# Fitting an antibody to the ABM domain of SchA

How can an antibody cover hydrophobic helix surfaces while also satisfying the charges and polar strand residues beside them? That is the problem posed by this site on the ABM domain of SchA, from Streptomyces halstedii.

Target sequence: VRVVLMLDIRDGTQAEVLDAYERMSDRVAAVPGHISDQLCQSLENPTQWLITSEWESAPEFLAWANSEEHLEMVRPLEPYVRGTHSMRYSVL

Starting antibody Fv: VH: QVQLVQSGAEVKKPGASVKVSCKAFGYGFLFFIYHWVRQAPGQGLEWVGWIKGNNGETNYAQKFQGRVTMTRDTSISTAYMELSRLRSDDTAVYYCARMGEWATAMNIWGQGTMVTVSS VL: DIQMTQSPSSVSASVGDRVTIACRASESVIIDLNWYQQRPGKAPQLLIYAISVLASGVPSRFSGSGSGTDFTLTINSLQPEDFATYYCQQSLSDPWTFGGGTKLEIK

Predicted structure:
């Protein structure tokens, strides 16, 4: 499964968000079912960012997404992210 | 430890409004979606709507559209639900519940707020 | 709106029994099917999410199964503390909808 997380980033906080992402990515790499992730910035709107990730299965992703560990990982981003939206895709 | 604490019971007359609060303790407030779910005496669970902590975006069940307003105050980590033009069939326990923005289930629930609407 | 139908509306069973509760969605909910337990006088608690994943602290005697539109909650070796009402719920699309509930009573 591919999960796309769209982020609305507060202007002027890109370095803080990047640092938090790098730490989260290191930790999430050890989560069962995680395959890869990538952080992207919109070419059209610099405050719109994207994390795309691939997981072996939806249950493994959701086990992580609903975990306390996930919540702890994302807490440092809170001051810098104004909004999020996620979508889940099957890989054909 | 994450906990949601709701405001106390309310008794209202038909036509009034009620505003229920839901204060979050523990990990942050902004990366969560706060749902409101009600339960009339002896009945099942009914979804009212949600509010996002980070930007205040809302979505309401059609049944409550035009009567419900959900807000939040990020400085005190509190979500609110206001229901106007109350009727006797709005008598219920109102729960707030929380999930992470990427989750699919409400894993933390408040204790509930009884709202009684009687003439 | 996706309608959620539970059956039975109530079950009477003895400690040690195996109990199954059915939930049917009016259209596919993919994997976004949850189960909640509500003990008398208490708030609901998350029991199972993503059809079959146990929430933190939930005993292994609980299990969930199914796909698409048809789902089952199973309690193996029923315990006295399992006396509660059980709700299925879909989280695929707004409005989020619950089944009508199944009250589990101990004989």
């Amino acid at each position: 499964v591919r999960v796309v997380l769209m982020l609305d980033i507060r202007d002027g906080t890109q370095a803080e968000v990047l640092d938090a992402y790098e730490r989260m990515s290191d930790r999430v790499a050890a989560v069962p079912g995680h395959i890869s992730d990538q952080l992207c910035q919109s070419l059209e709107n610099p405050t719109q960012w994207l994390i795309t990730s691939e997981w072996e299965s939806a249950p493994e992703f959701l086990a992580w997404a609903n975990s306390e560990e996930h919540l702890e990982m994302v807490r440092p981003l809170e001051p810098y992210v104004r909004g999020t939206h996620s979508m889940r895709y099957s890989v054909l | 430890q994450v906990q949601l604490v709701q405001s106390g019971a309310e008794v209202k007359k038909p036509g009034a409004s009620v505003k229920v609060s839901c204060k979050a303790f523990g990990y942050g407030f902004l990366f969560f979606i706060y749902h409101w779910v009600r339960q009339a005496p002896g009945q099942g669970l009914e979804w009212v709507g949600w509010i996002k902590g980070n930007n205040g975006e809302t979505n309401y069940a059609q049944k409550f559209q035009g009567r419900v307003t959900m807000t939040r105050d990020t400085s005190i980590s509190t979500a609110y639900m206001e229901l106007s033009r109350l009727r006797s069939d709005d008598t219920a326990v109102y729960y707030c519940a929380r999930m992470g923005e990427w989750a699919t289930a409400m894993n933390i629930w408040g204790q509930g707020t009884m709202v009684t609407v009687s003439s | 709106d996706i309608q959620m139908t539970q059956s039975p509306s109530s079950v009477s069973a003895s400690v040690g029994d195996r109990v199954t509760i059915a939930c049917r969605a009016s259209e596919s909910v993919i994997i976004d099917l949850n189960w909640y337990q509500q003990r008398p006088g208490k708030a609901p608690q998350l029991l199972i999410y993503a059809i079959s994943v146990l929430a933190s602290g939930v005993p292994s005697r609980f299990s969930g199964s199914g796909s698409g539109t048809d789902f089952t909650l199973t309690i193996n070796s029923l315990q006295p503390e399992d006396f509660a009402t059980y709700y299925c719920q879909q989280s695929l699309s707004d409005p989020w909808t619950f089944g009508g509930g199944t009250k589990l009573e101990i004989k």

All structures and binding effects described here come from a predictive model, not from experiments. Numbering is sequential along each chain, and antibody residues are marked heavy or light.

## The heavy loops and the light-chain rim

What do heavy Y27K and F31R in CDR-H1 do together with light A50V in CDR-L2? Computed binding goes down sharply. Originally, heavy Y27 rests on target E72, heavy F31 on target V74, L77, E78 and V81, and light A50 on target L62. The variant cannot be placed reliably. Putting charge into a largely hydrophobic patch is a plausible cause, but no mutation is isolated.

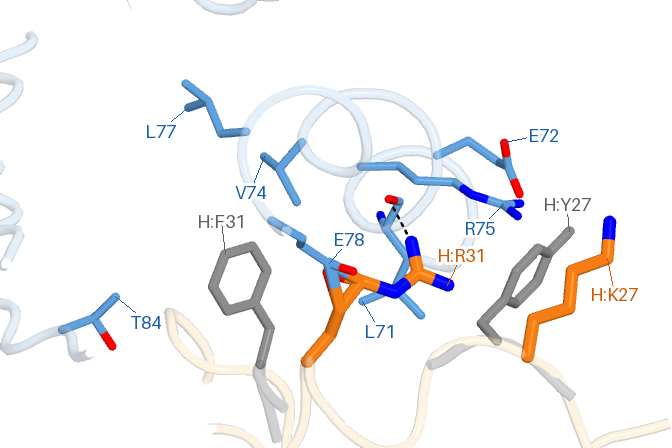
Heavy F31R and Y27K near target E72, V74 and E78, with old side chains gray, new ones orange and target residues blue. Throughout, dashed lines are the polar contacts of just the one model drawn; only those that persist from model to model count as bonds in the text.

How does heavy T104R in CDR-H3 fare? Computed binding goes up slightly, and this becomes the working design. Threonine touches target L62, whereas arginine lies against target R88. Neighboring positive charges usually repel, so the contacts do not readily explain the gain.

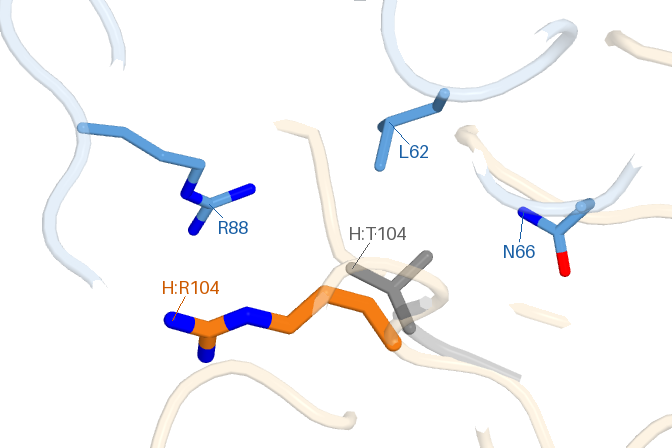
Heavy T104R with target L62, N66 and R88.

What about heavy E101Y in the same loop? Computed binding goes down, so glutamate stays. It hydrogen-bonds to target T84 and S86, including the S86 backbone. Tyrosine bonds to the T84 backbone and touches target H85 but gives up S86, suggesting that glutamate better matches this polar strand.

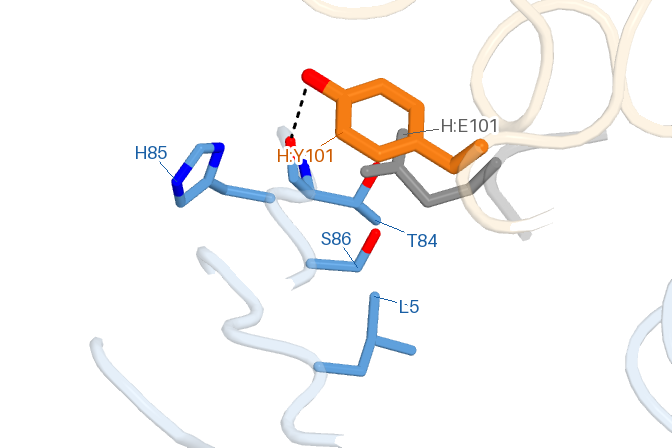
Heavy E101Y beside target T84, H85 and S86.

What follows from combining heavy G28V, heavy W102V and light I31E? The set sends computed binding down and is dropped. Heavy V28 gains packing against target R75 and E78, but heavy V102 reaches target F61 and A65 where tryptophan covers V3, L5 and F61. Light E31, in CDR-L1, only grazes target A58 and P59. Lost hydrophobic packing may outweigh the gain, though the blame cannot be divided.

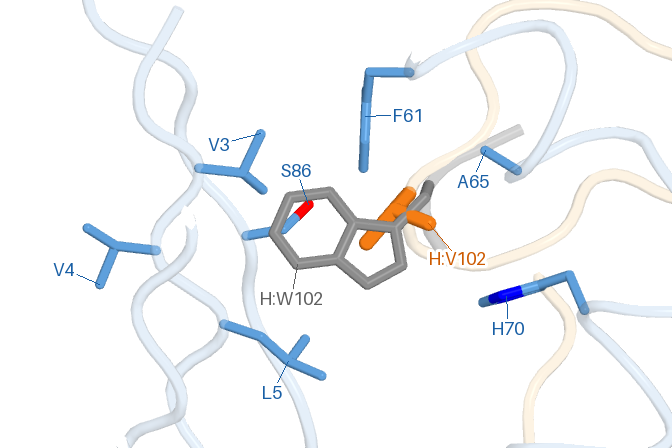
Heavy W102V among target V3, L5, F61 and A65.

## CDR-H1 and the surrounding loops

Does heavy F31L make a difference? Computed binding goes up, and leucine joins the working design. It keeps phenylalanine's contacts with target V74, E78 and V81 while losing T84. A smaller, branched hydrocarbon may fit this patch more comfortably than a rigid ring.

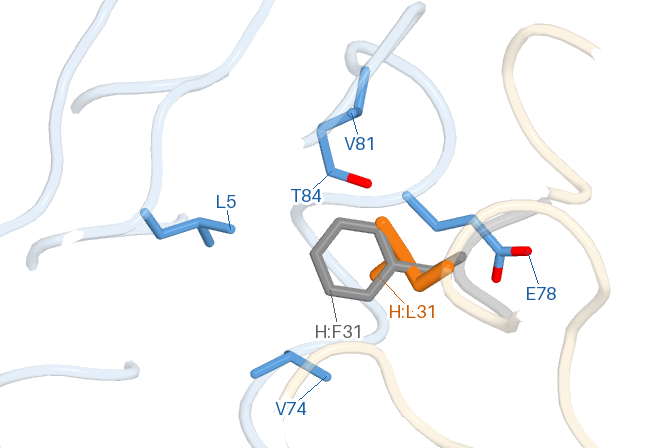
Heavy F31L with target V74, E78, V81 and T84.

What happens with heavy N55H in CDR-H2? Computed binding goes down, and histidine is set aside. Like asparagine, it touches target G83, and its backbone adds a hydrogen bond to that of target R82. These contacts leave the decline unexplained.

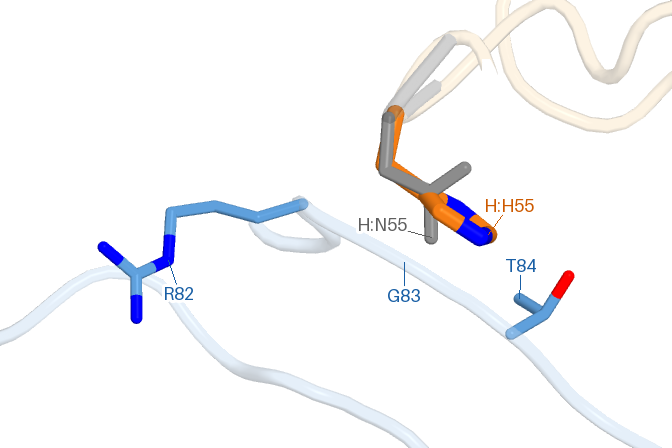
Heavy N55H beside target R82 and G83.

How do heavy F32L, heavy G100H and light V53L act together? They nudge computed binding up, and all are kept. Heavy L32 preserves the contact with target L71. Heavy H100 reaches target A65 and L71, where glycine has no lasting partner, and light L53 settles against target P59, which valine only brushes. Fuller coverage of the helices may help, but the credit belongs to the set.

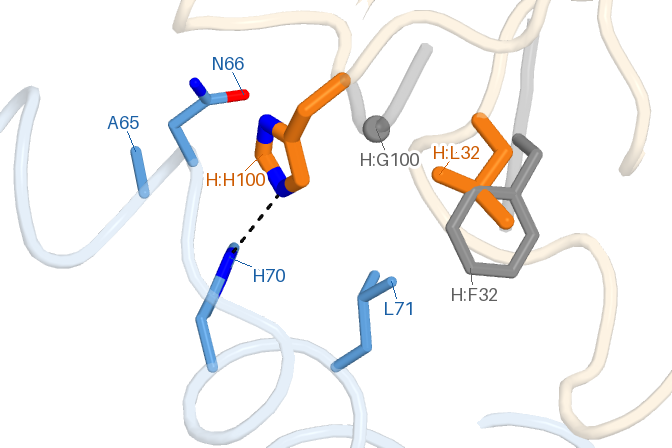
Heavy G100H and F32L near target A65 and L71.

And heavy L32I? Computed binding stays about level, so leucine remains. Both isomers lie against target L71, which seems indifferent to where the side chain branches.

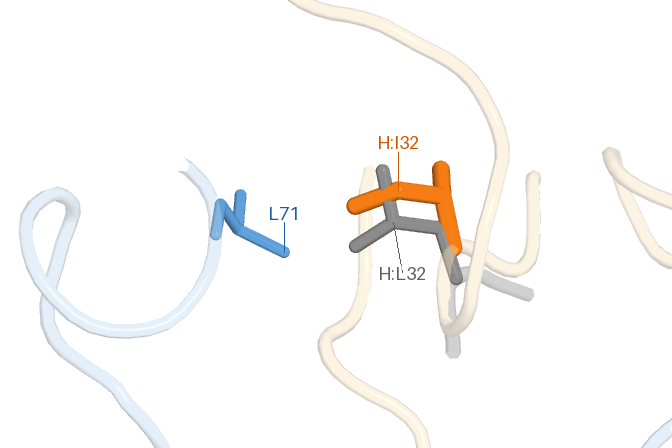
Heavy L32I beside target L71.

What does heavy L31F do in this setting? It takes computed binding down, and leucine stays. The ring retains leucine's contacts with target L5, V74 and T84 and adds H70, but heavy W102 loses its packing against target S86 and its backbone bond to target R88. The extra bulk may disturb CDR-H3.

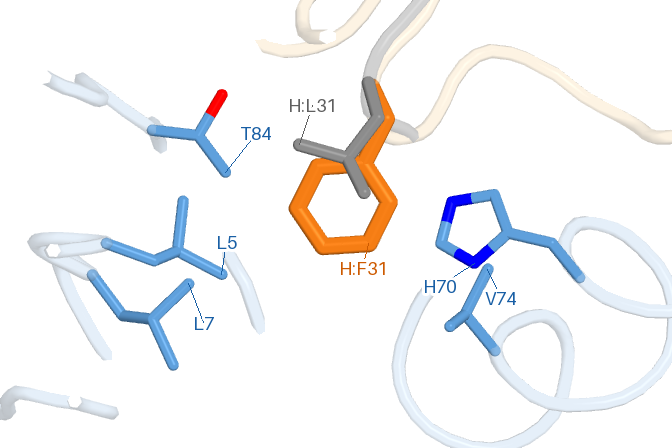
Heavy L31F among target L5, H70, V74 and T84.

Does heavy F29A matter? Computed binding hardly moves, and the mutation is not kept. A backbone hydrogen bond to target E78 gives way to packing against target L71, which heavy L32 no longer touches. The loop appears to rearrange without needing this ring.

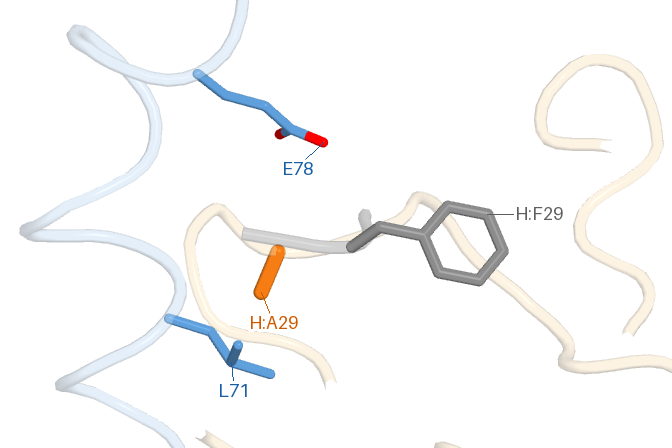
Heavy F29A with target L71 and E78.

How about light I31L? Computed binding is essentially unchanged, so isoleucine remains. It skims target A58, L62 and R88, while leucine skims A58 and L62. With such loose contact, a change of isomer probably counts for little.

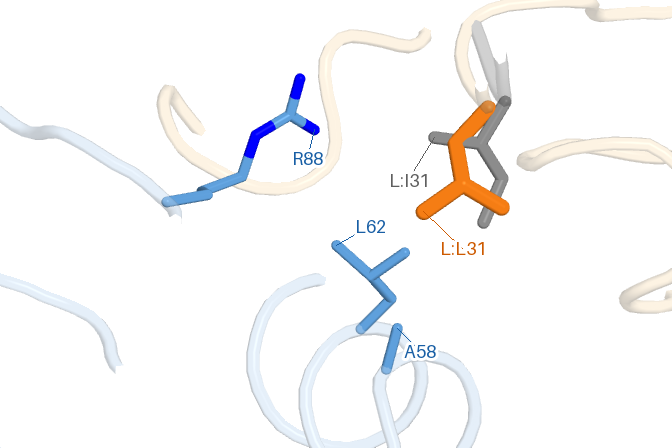
Light I31L near target A58, L62 and R88.

Where does heavy L31Y lead? Computed binding goes down, and the working design keeps leucine. Tyrosine still meets target L5 and T84 but trades V74 for H70, while heavy L30 and L32 lose helix contacts. As with phenylalanine, an aromatic ring seems a poorer fit.

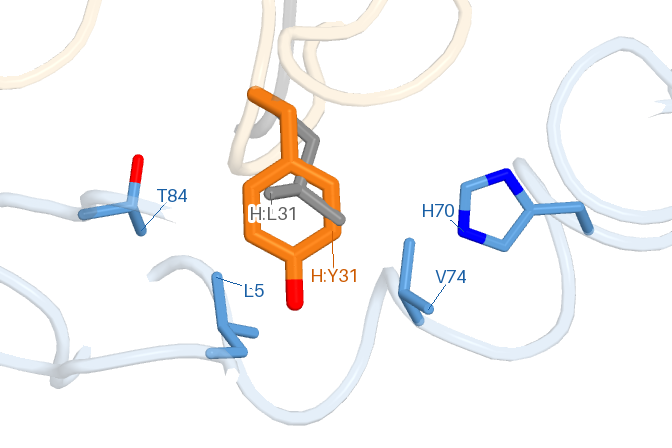
Heavy L31Y among target L5, H70, V74 and T84.

## CDR-H2, CDR-H3 and their neighbors

What is the effect of heavy N55S? Computed binding goes up, and serine is carried forward. Like asparagine, it only grazes target R82 and G83, but neighboring heavy N54 now sits against both. A small residue may let the loop approach the strand, which would also fit the decline with histidine.

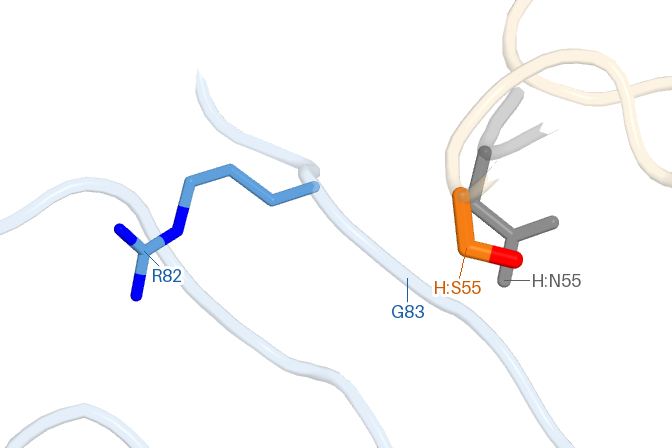
Heavy N55S beside target R82 and G83.

What comes of heavy W102P? Computed binding goes up, so proline enters the working design. Tryptophan spreads across target L5, F61, W64, A65, H70 and S86, whereas proline keeps only F61, A65 and H70. Heavy H100 gains a hydrogen bond to the target A65 backbone, so removing bulk may let the loop seat better.

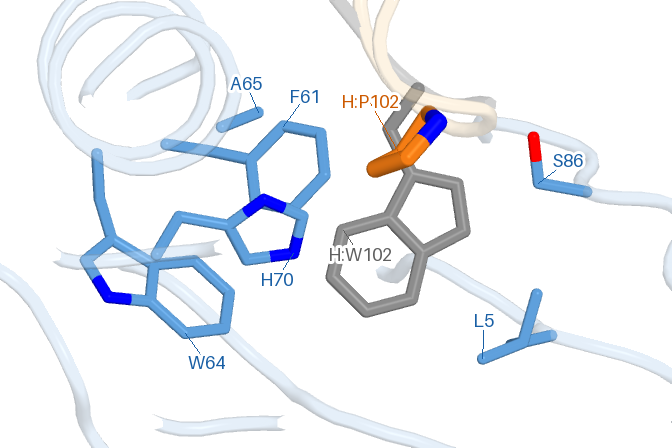
Heavy W102P among target L5, F61, A65 and H70.

What if heavy L30N, heavy R104T and light L53R come together? Computed binding holds roughly steady, and none is adopted. Heavy N30 keeps the backbone bond to target E78. Heavy T104 leaves target R88 to hydrogen-bond with target N66, and light R53 touches target A63 as well as P59. Packing lost elsewhere, at target A65 and L62, may offset these gains.

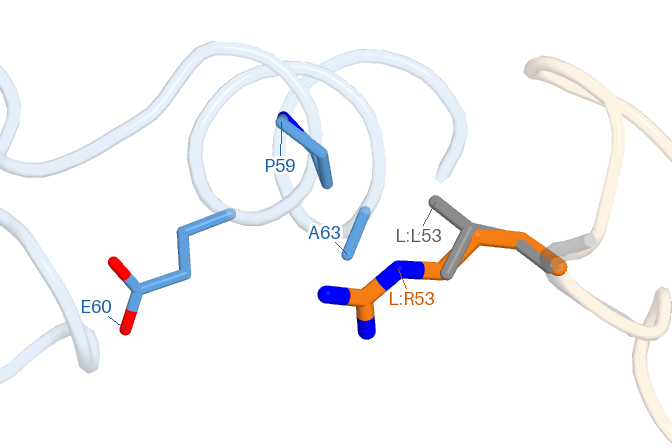
Light L53R near target P59, E60 and A63.

How does a variant with heavy N54A, light D32E and light L92D compare? Computed binding is about the same, leaving the working design unchanged. Heavy A54 lacks asparagine's hydrogen bond to target T84. Light E32 preserves the salt bridge to target R88 and adds contact with target L62, while light position 92, in CDR-L3, has no steady partner either way. Small effects may cancel.

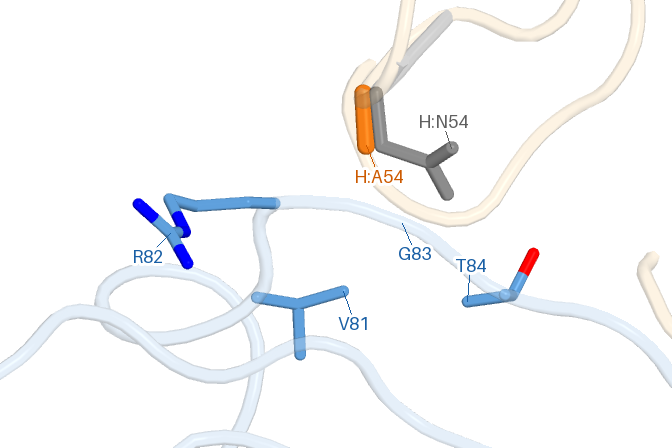
Heavy N54A with target V81, R82, G83 and T84.

What does heavy P102E bring? Computed binding goes up a little, and glutamate is kept. It holds on to target F61 and exchanges contacts with target A65 and H70 for a hydrogen bond to target S86. That polar pairing may help, although heavy H100 loses hydrogen bonds.

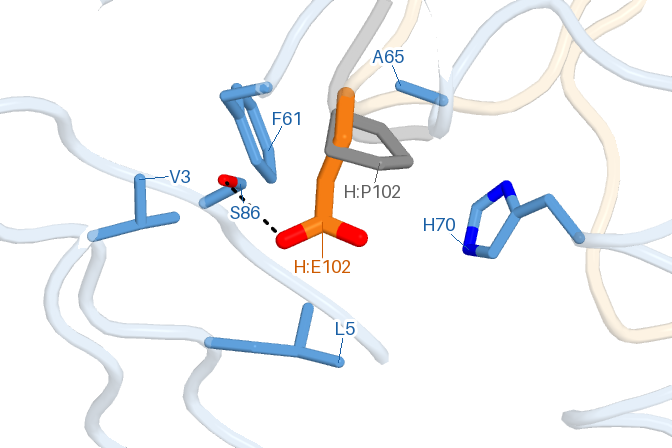
Heavy P102E among target F61, A65, H70 and S86.

And what of heavy E102L? Computed binding barely shifts, so glutamate stays. Leucine gives up the bond to target S86 and lies against target L5, F61 and H70, while heavy H100 regains hydrogen bonds. The polar and hydrophobic arrangements appear comparable.

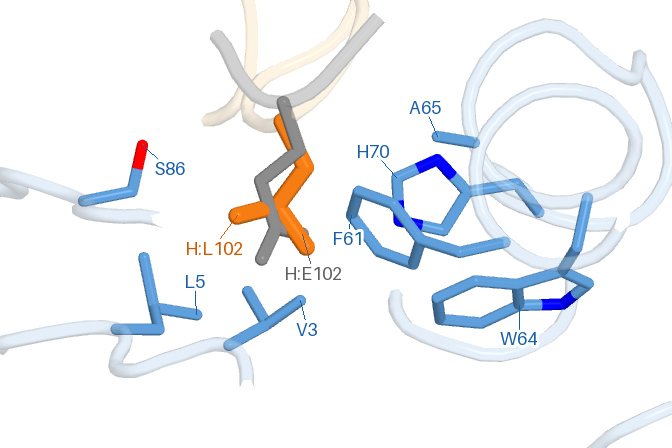
Heavy E102L among target L5, F61, H70 and S86.

## The whole interface

The best design overall carries heavy F31L, F32L, N55S, G100H, W102E and T104R, plus light V53L. Its computed binding is far above that of the start, and its interface is predicted with confidence.

Final design: VH: QVQLVQSGAEVKKPGASVKVSCKAFGYGFLLLIYHWVRQAPGQGLEWVGWIKGNSGETNYAQKFQGRVTMTRDTSISTAYMELSRLRSDDTAVYYCARMHEEARAMNIWGQGTMVTVSS VL: DIQMTQSPSSVSASVGDRVTIACRASESVIIDLNWYQQRPGKAPQLLIYAISLLASGVPSRFSGSGSGTDFTLTINSLQPEDFATYYCQQSLSDPWTFGGGTKLEIK

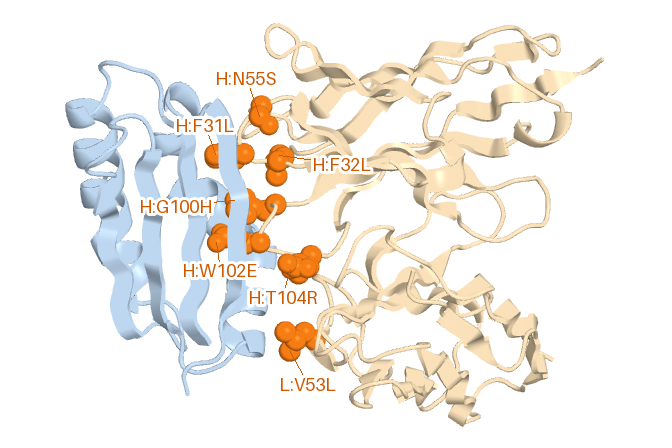
The final complex, with the target pale blue, the binder pale orange and side chains that differ from the start as orange spheres.

What does this target want from a binder? Along the helices, the predictions favor moderate hydrophobic side chains: leucine at heavy 31 against target L71, V74 and nearby V81, and leucine or isoleucine at heavy 32. The CDR-H1 backbone bonds to target E78, while light I31, Y49, A50 and L53 cover the helix around target P59 and L62.

Along the strand, they favor polar partners: heavy E101 for target T84 and S86, a small serine at heavy 55, and an acid at light 32 opposite target R88. Heavy 102 does about equally well with glutamate or leucine against target F61. The predictions argue against aromatic rings at heavy 31, histidine at heavy 55, tyrosine at heavy 101 and tryptophan at heavy 102. Charge at heavy 31 is also suspect, though it appears only alongside other mutations.